# Substitutions in a minibinder against an mRNA interferase

Target, an mRNA interferase from Pseudomonadota: MTTTVDEPLLSSGDLVWVDLRPTKGHEQAGVRPAVVLTDSAFHQRNATAIICPITSYTRPWPTKVILPAGLPVAGAVLADQIRCVDRSSRGFRRVGAVPASVLAEIRLKVALLIGAVTDAEFSGSAP

Starting minibinder, 91 residues: SKDFLGFSDEEFEELFKVMEGWSMEDAKETIEEALEFWPERLSDDEKEEAKELLKLPDTAENRRKSRRFLARLLRKQFPDSEAINRYLEEN

Folding the sequences together gives this model.
């Protein structure tokens, strides 16, 4: 029996603060909120995470998912700004998670952007 | 209409109507966002144009310039949209 890790691995839907810029001139420069897309099973085997950053700019834009009130992070998820980042070198600080319905919206936007689903498939299941 | 990202041409037209109501500050927020999150999608000339737009006072002409800049960025993301192309031709 291996020792259980005291810190839970990041999971899909987690809200984090992460350094998204390569600069080290200012320690807080480029630290941004983000939502984690990859699941804990992936993180057990890989040092990277796939994330979408969160902007404080809530002006409408086609590729945004607006976060509901009451979350530890306010703003909009940028579904077209998917990044693969190294968890070991970037310092992830988990602050909460999005509701399942919000994660589903993010996943749908990403899937549409990369061509993993079509309008016909989505329209058949949408109200 | 085409709905690759959940946005049809009708939804782009509605977005443009919303943008017509933006102040210069509203437009600048989106321009700043583009510089922060999409720098690889902007040419050097577009980055310079964005920086110049961020310095401009709120006038009808400057709001129009800013809306045109943002519509061009939308065209990069959605190159087949007839609504975006029509907006740029008419404005």
């Amino acid at each position: 029996m291996t020792t259980t890790v005291d810190e839970p691995l990041l999971s899909s839907g987690d809200l984090v603060w992460v350094d998204l810029r390569p600069t080290k001139g200012h320690e807080q420069a480029g630290v941004r909120p983000a939502v984690v897309l990859t699941d804990s099973a992936f993180h057990q085997r890989n040092a990277t995470a796939i994330i979408c950053p969160i902007t404080s700019y809530t002006r409408p834009w086609p590729t945004k998912v607006i976060l509901p009130a009451g979350l530890p992070v306010a703003g909009a998820v940028l579904a077209d700004q998917i990044r693969c980042v190294d968890r070991s070198s970037r310092g992830f600080r988990r602050v909460g998670a999005v509701p399942a319905s919000v994660l589903a919206e993010i996943r749908l936007k990403v899937a549409l952007l990369i061509g993993a689903v079509t309008d016909a498939e989505f329209s058949g299941s949408a109200p | 209409s085409k709905d690759f990202l959940g946005f049809s041409d009708e939804e782009f037209e509605e977005l443009f109507k919303v943008m017509e109501g933006w102040s210069m500050e509203d437009a600048k927020e989106t321009i700043e966002e583009a510089l922060e999150f999409w720098p690889e999608r902007l040419s050097d000339d577009e980055k310079e144009e964005a920086k110049e737009l961020l310095k401009l006072p709120d006038t009808a002409e400057n709001r129009r310039k800013s809306r045109r800049f943002l519509a061009r960025l939308l065209r990069k993301q959605f190159p087949d949209s007839e609504a975006i192309n029509r907006y740029l031709e008419e404005n």

The site centres on a target loop bearing Tyr57, Arg59, Pro60, Trp61 and Pro62. Hydrophobic binder side chains gather around its tryptophan and prolines, while acidic residues on binder helix 2 pair with the target's Arg32, Arg59 and Lys64.

All structures and outcomes here come from computational predictions of the binding interface, not from measurement. Each design is made from the current lead and compared with it, beginning with the starting minibinder.

## D3N

Q: If the D3N design were built, would it bind better than the current lead?

A: Probably not; they are predicted to be even. The binder's loop residue Asp3 has no stable target contact, and the neutral asparagine only grazes target Asp119. The substitution is not kept.

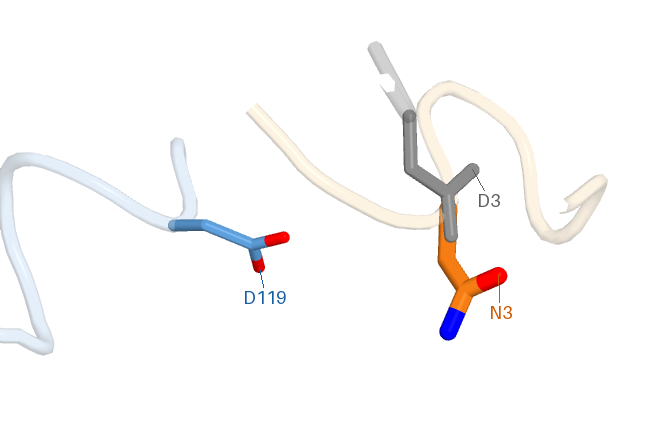
D3N is shown near target Asp119, with the old side chain gray, the new one orange and the target blue. In every panel, a dashed line is a polar contact in that particular model; the text goes by what most predictions agree on, which may be fewer bonds.

## E33L

Q: Evaluate E33L: better binder, worse binder, or equivalent?

A: A worse binder, by prediction, so Glu33 stays. On binder helix 2, this glutamate forms a salt bridge with target Lys64 and a hydrogen bond with Thr55. Leucine still rests against target Thr55 and Tyr57 and reaches Leu78, but the extra packing apparently cannot replace the polar bonds. Binder Glu29 also loses its salt bridge to target Arg59.

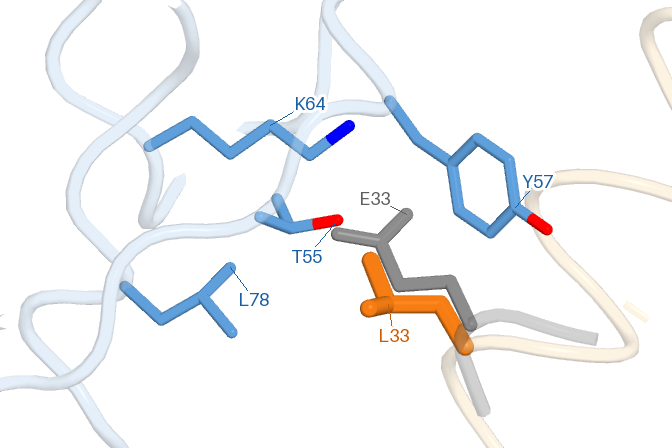
E33L is shown with target Thr55, Tyr57, Lys64 and Leu78.

## E33V, L70M and Q77N

Q: Do E33V, L70M and Q77N together make the binder weaker or stronger?

A: Far weaker in the prediction, and none is kept. In the current lead, Glu33 pairs with target Lys64. On binder helix 4, Leu70 lies against target Trp61, and Gln77 hydrogen-bonds to target Trp61 and Asp80. The new design cannot be placed reliably on the target, so its contacts are unknown. Lost charge at 33 and shorter reach at 77 may matter, but no single substitution can be blamed.

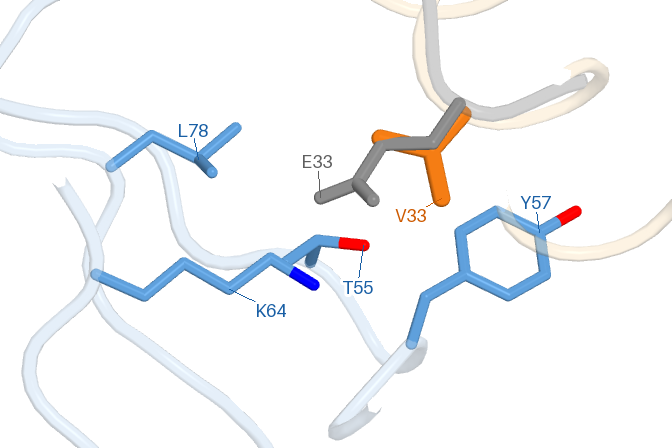
E33V, laid onto the earlier design's pose, is shown with target Thr55, Tyr57, Lys64 and Leu78.

## L5P

Q: Should L5P be considered an upgrade or a downgrade from the current lead?

A: A predicted upgrade, and it becomes the current lead. The binder's loop residue Leu5 only brushes target Leu112, whereas Pro5 makes a backbone hydrogen bond to target Lys109. Proline restricts the backbone, which may help settle this loop against the target's helix.

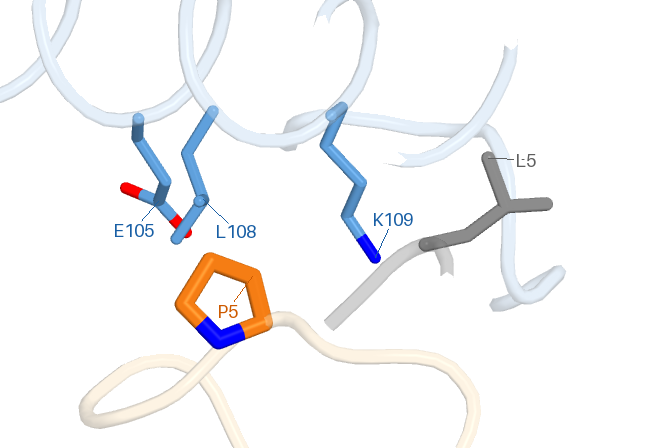
L5P is shown with target Glu105, Leu108 and Lys109, the old binder laid onto the new pose.

## E40D

Q: Does E40D favour or disfavour binding?

A: It is predicted to do neither and is set aside. Glu40, in a binder loop, has no lasting target contact, and the shorter aspartate keeps the charge while merely skimming target His26.

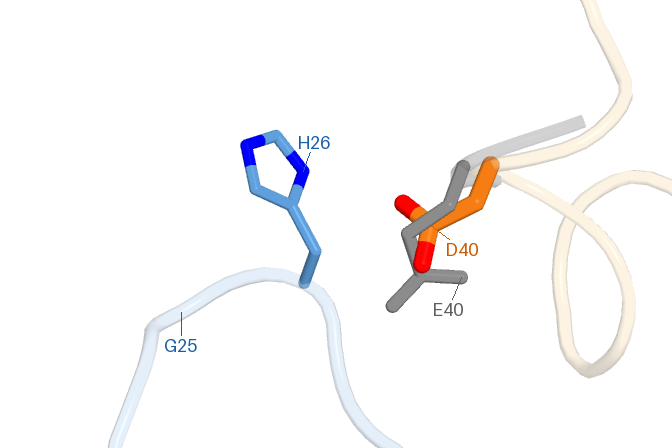
E40D is shown with target Gly25 and His26.

## F37E

Q: Would F37E count as an affinity-maturing substitution?

A: Yes, it raises predicted affinity and is carried forward. Phe37, on binder helix 2, sits against target Thr55 and Leu78, with a backbone hydrogen bond to Gln81. Glutamate preserves these contacts and adds a salt bridge to target Arg32 and a hydrogen bond to Thr55, so an acid seems to suit this partly polar patch.

Its neighbours adjust. Binder Glu36 trades its salt bridge with target Arg32 for a hydrogen bond to Tyr57, and binder Glu33 loses its hydrogen bond to target Thr55.

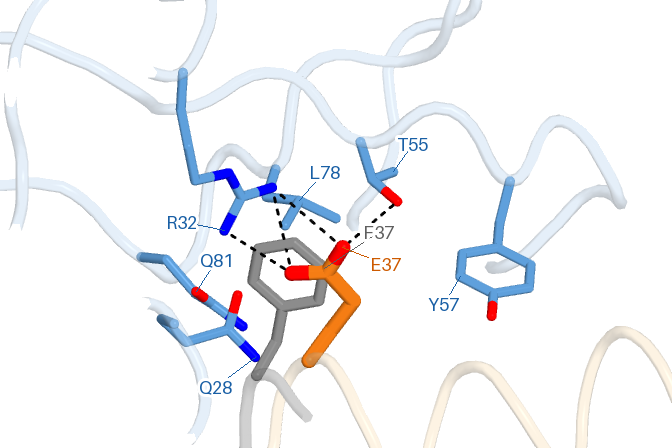
F37E is shown with target Gln28, Arg32, Thr55, Tyr57, Leu78 and Gln81.

## E11N

Q: Assuming the E11N design were made, would it outbind the current lead?

A: Probably not; the two are computed to be level, so Glu11 stays. Neither side chain holds onto the target from this spot on binder helix 1. New packing elsewhere, including binder Pro5 against target Phe122, brings no clear benefit.

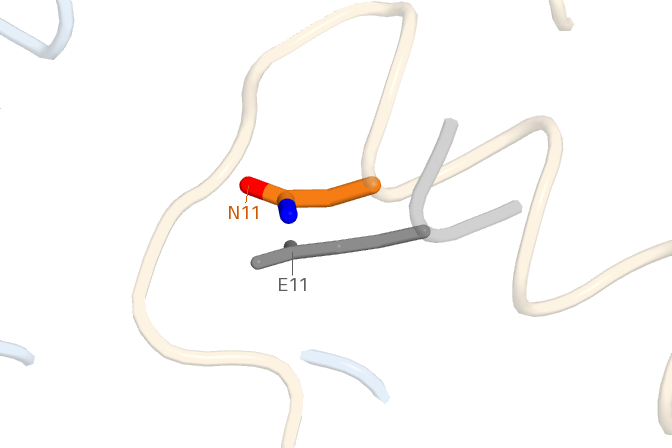
E11N is shown with no target residue close enough to draw.

## E40D alongside Glu37

Q: With Glu37 now in the binder, is the E40D design better, worse or equivalent?

A: Equivalent in predicted binding, and it is not kept. Neither acid engages the target from this loop position, although neighbouring binder Arg41 gains a hydrogen bond to the backbone of target Asp80.

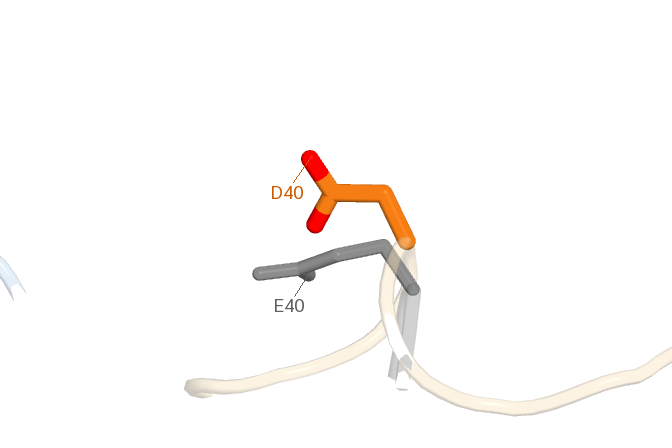
E40D is shown without target residues, none being near enough to draw.

## P5F

Q: Does P5F make this a weaker binder?

A: Not weaker, just equivalent in the prediction, so Pro5 stays. In the current lead's model, the proline only grazes target Leu112, while phenylalanine lies against target Phe122. Aromatic packing may make up for the loss of proline's rigidity.

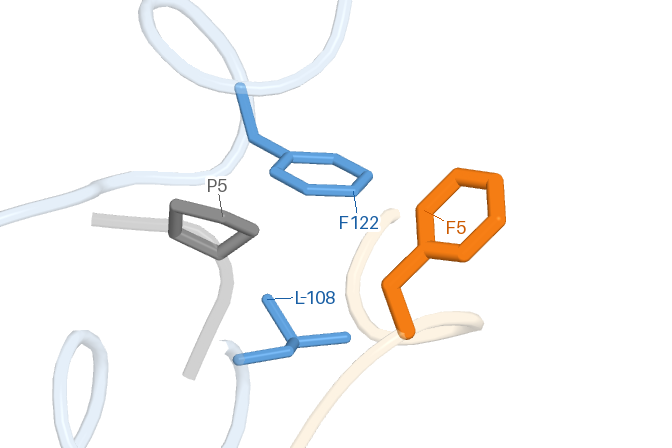
P5F is shown with target Leu108 and Phe122, the old binder laid onto the new pose.

## L15F

Q: Is L15F a step up or a step down from the current lead?

A: A step up in predicted binding, and it is carried forward. Leu15, on binder helix 1, contacts target Pro60 and Pro62; phenylalanine contacts Trp61 and Pro62. Its broad ring plausibly fits the tryptophan and proline surfaces better. Other packing changes too, with binder Phe78 moving from target Pro62 to Thr63 and binder Phe4 reaching target Pro60.

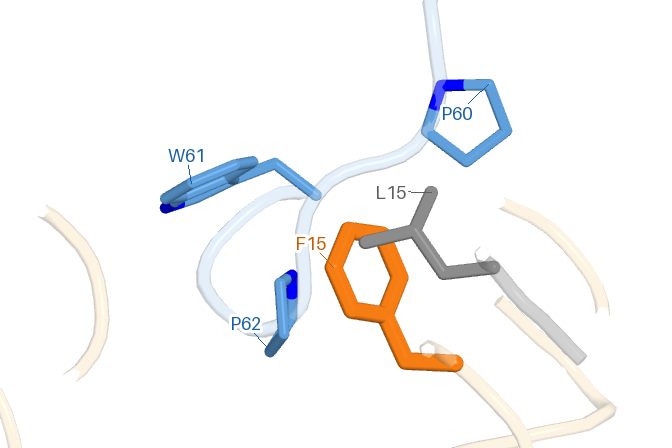
L15F is shown with target Pro60, Trp61 and Pro62.

## D3N alongside Pro5, Phe15 and Glu37

Q: In this binder background, does D3N favour or disfavour binding?

A: It is expected to do neither, and the current lead stands. Binder Asp3 has no firm partner, whereas asparagine now nestles against target Val65 and Ile66 and hydrogen-bonds to the Ile66 backbone. Binder Phe4 leaves target Pro60, which may offset the gain.

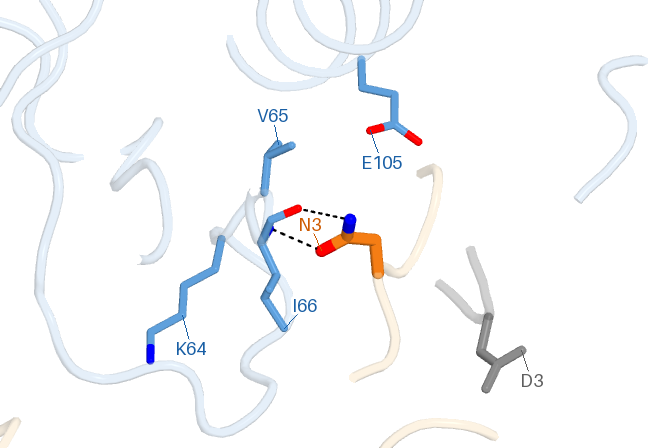
D3N is shown with target Lys64, Val65, Ile66 and Glu105, the old binder laid onto the new pose.

## L35K

Q: Would L35K mature the binder's affinity?

A: No, predicted affinity stays flat, and Leu35 remains. Neither leucine nor lysine makes a stable target contact from this position on binder helix 2, which probably explains why the added charge is tolerated.

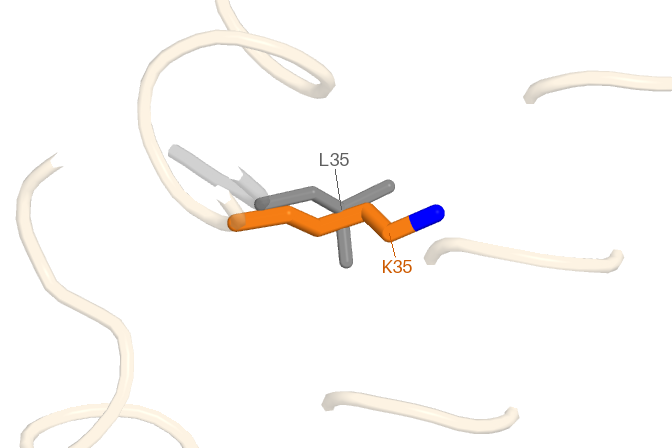
L35K is shown with no target residue within drawing range.

## W38I

Q: If built, would the W38I design beat the current lead at binding?

A: Probably not; they are modelled as even, so Trp38 stays. This binder loop residue leans on target Trp61, while the smaller isoleucine hardly reaches target Gln81. Binder Glu37 also loses its packing with target Thr55 and its backbone bond to Gln81. The contacts do not explain why these losses are tolerated.

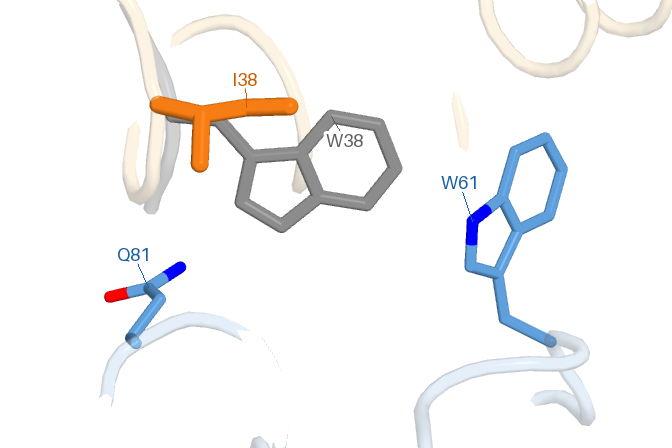
W38I is shown with target Trp61 and Gln81.

## E40N

Q: Evaluate E40N: is binding better, worse or equivalent?

A: Equivalent, as computed, and it is not kept. Neither glutamate nor asparagine settles on the target, suggesting that charge at this binder loop position matters little here.

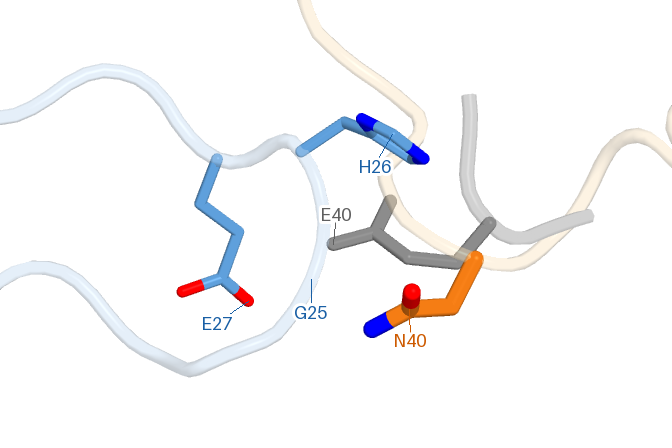
E40N is shown with target Gly25, His26 and Glu27.

## E11Q

Q: Might E11Q weaken binding to the target?

A: No, predicted binding is about the same, and Glu11 remains. Glutamine removes a negative charge on binder helix 1 that now lies close to target Asp119, but gains no contact. Any relief may be balanced by binder Pro5 losing its backbone bond to target Lys109.

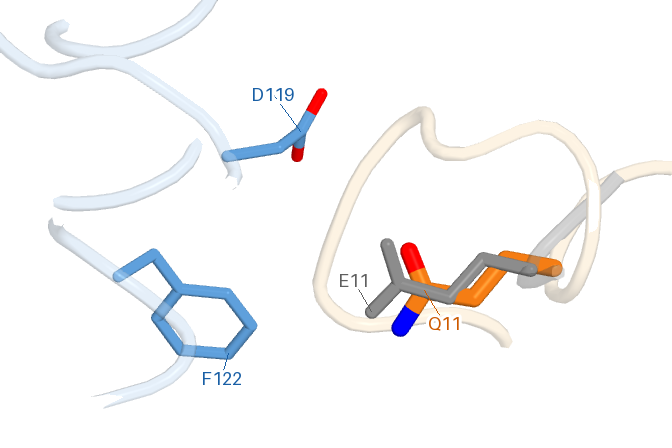
E11Q is shown with target Asp119 and Phe122.

## G6W

Q: Should G6W be considered an upgrade or a downgrade from the current lead?

A: A predicted downgrade, so Gly6 stays. This binder loop residue lightly touches target Lys109, Leu112, Asp119 and Phe122. Tryptophan packs against target Leu112, but binder Pro5 loses its backbone bond to target Lys109, and binder Phe7 loses its packing there. The loop may need glycine's small size or backbone freedom to lie close.

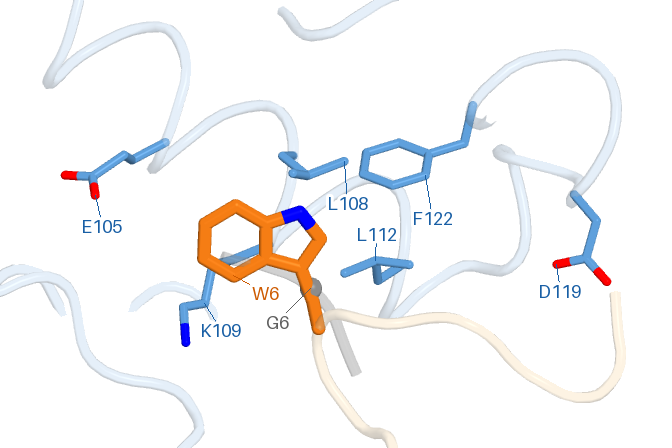
G6W is shown with target Glu105, Leu108, Lys109, Leu112, Asp119 and Phe122.

## D3N, W38Y and E40D

Q: Do D3N, W38Y and E40D together favour or disfavour binding?

A: They are predicted to favour it, and this design becomes the current lead. All three lie in binder loops. Tyr38 exchanges the tryptophan's contact with target Trp61 for packing against Asp80 and Gln81 and a hydrogen bond to Asp80, a natural partner for a hydroxyl.

Binder positions 3 and 40, previously unengaged, also find partners. Asn3 rests on target Val65 and Ile66 and hydrogen-bonds to the Ile66 backbone, while Asp40 meets target Gly25 and hydrogen-bonds to the His26 backbone. D3N and E40D are each neutral alone, but W38Y is not tested alone, so the credit belongs to the combination.

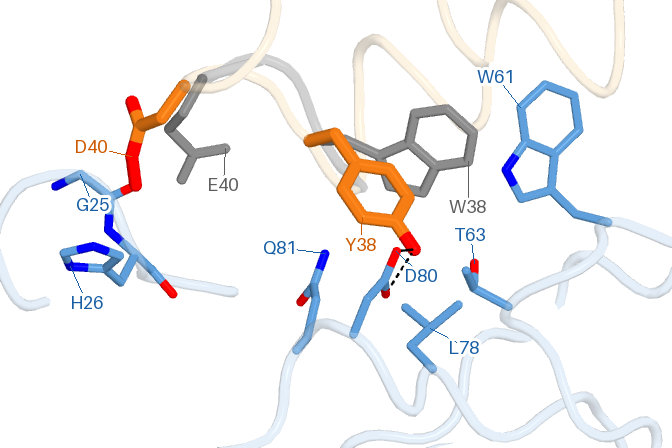
W38Y and E40D are shown with target residues including Gly25, His26, Trp61, Asp80 and Gln81.

## F7E, F12W and Y38E

Q: Would F7E, F12W and Y38E together be affinity-maturing?

A: No, they sharply erode predicted affinity, and none is kept. The binder's loop residue Phe7 nestles among target Pro62, Thr63, Lys109, Leu112 and Leu113, with a backbone bond to Asp119; glutamate makes only glancing contact. On binder helix 1, Trp12 meets target Pro62 as Phe12 does. Binder Glu38 hydrogen-bonds to target Gln81 but gives up Asp80.

The binder also shifts position, and its Asn3 loses its bond to target Ile66. Putting a charge at the largely hydrophobic Phe7 site is a likely cause, though no design isolates it.

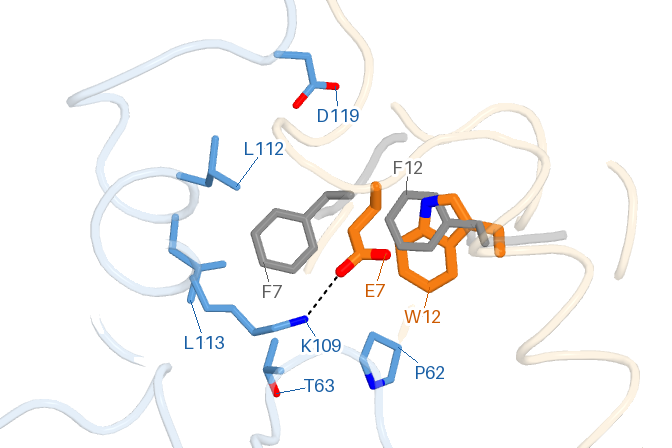
F7E and F12W are shown with target Pro62, Thr63, Lys109, Leu112, Leu113 and Asp119.

## The resulting design

The best design overall carries D3N, L5P, L15F, F37E, W38Y and E40D. It is predicted to bind far better than the start, with a confidently modelled interface.

Final sequence: SKNFPGFSDEEFEEFFKVMEGWSMEDAKETIEEALEEYPDRLSDDEKEEAKELLKLPDTAENRRKSRRFLARLLRKQFPDSEAINRYLEEN

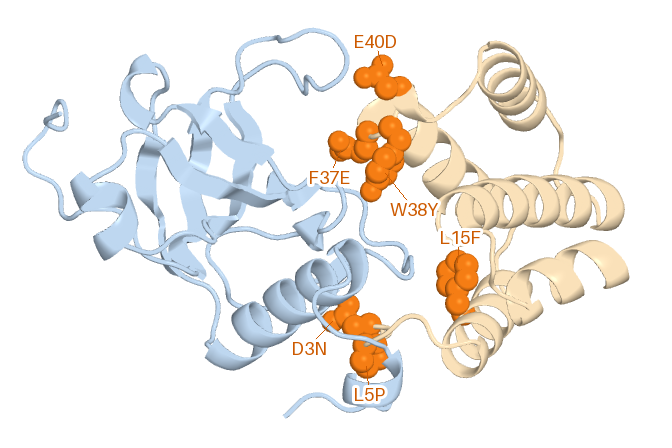
The whole final complex is shown with the target pale blue, the binder pale orange and the side chains that differ from the start as orange spheres.

## What this target wants from a binder

The predictions favour hydrophobic cover for target Trp61 and Pro62, supplied by binder Phe12, Phe15, Leu70 and Leu74, with phenylalanine preferred to leucine at 15. Binder Phe7 extends this cover to target Leu112 and Leu113, from a loop that does well with proline or phenylalanine at 5 and glycine at 6.

On binder helix 2, they favour acids facing the target's basic residues: Asp26 and Glu29 for Arg59, Glu33 for Lys64, and Glu37 for Arg32. Binder Arg41 and Gln77 provide polar partners for target Asp80, and binder Asn3, Tyr38 and Asp40 are favoured as a hydrogen-bonding set. The single substitutions tried at binder positions 3, 11, 35, 38 and 40 make little predicted difference.

The predictions argue against replacing binder Glu33 with a hydrophobic residue or Gly6 with a bulky one. They weigh most heavily against the combinations E33V, L70M and Q77N, and F7E, F12W and Y38E, each of which changes several interface residues at once.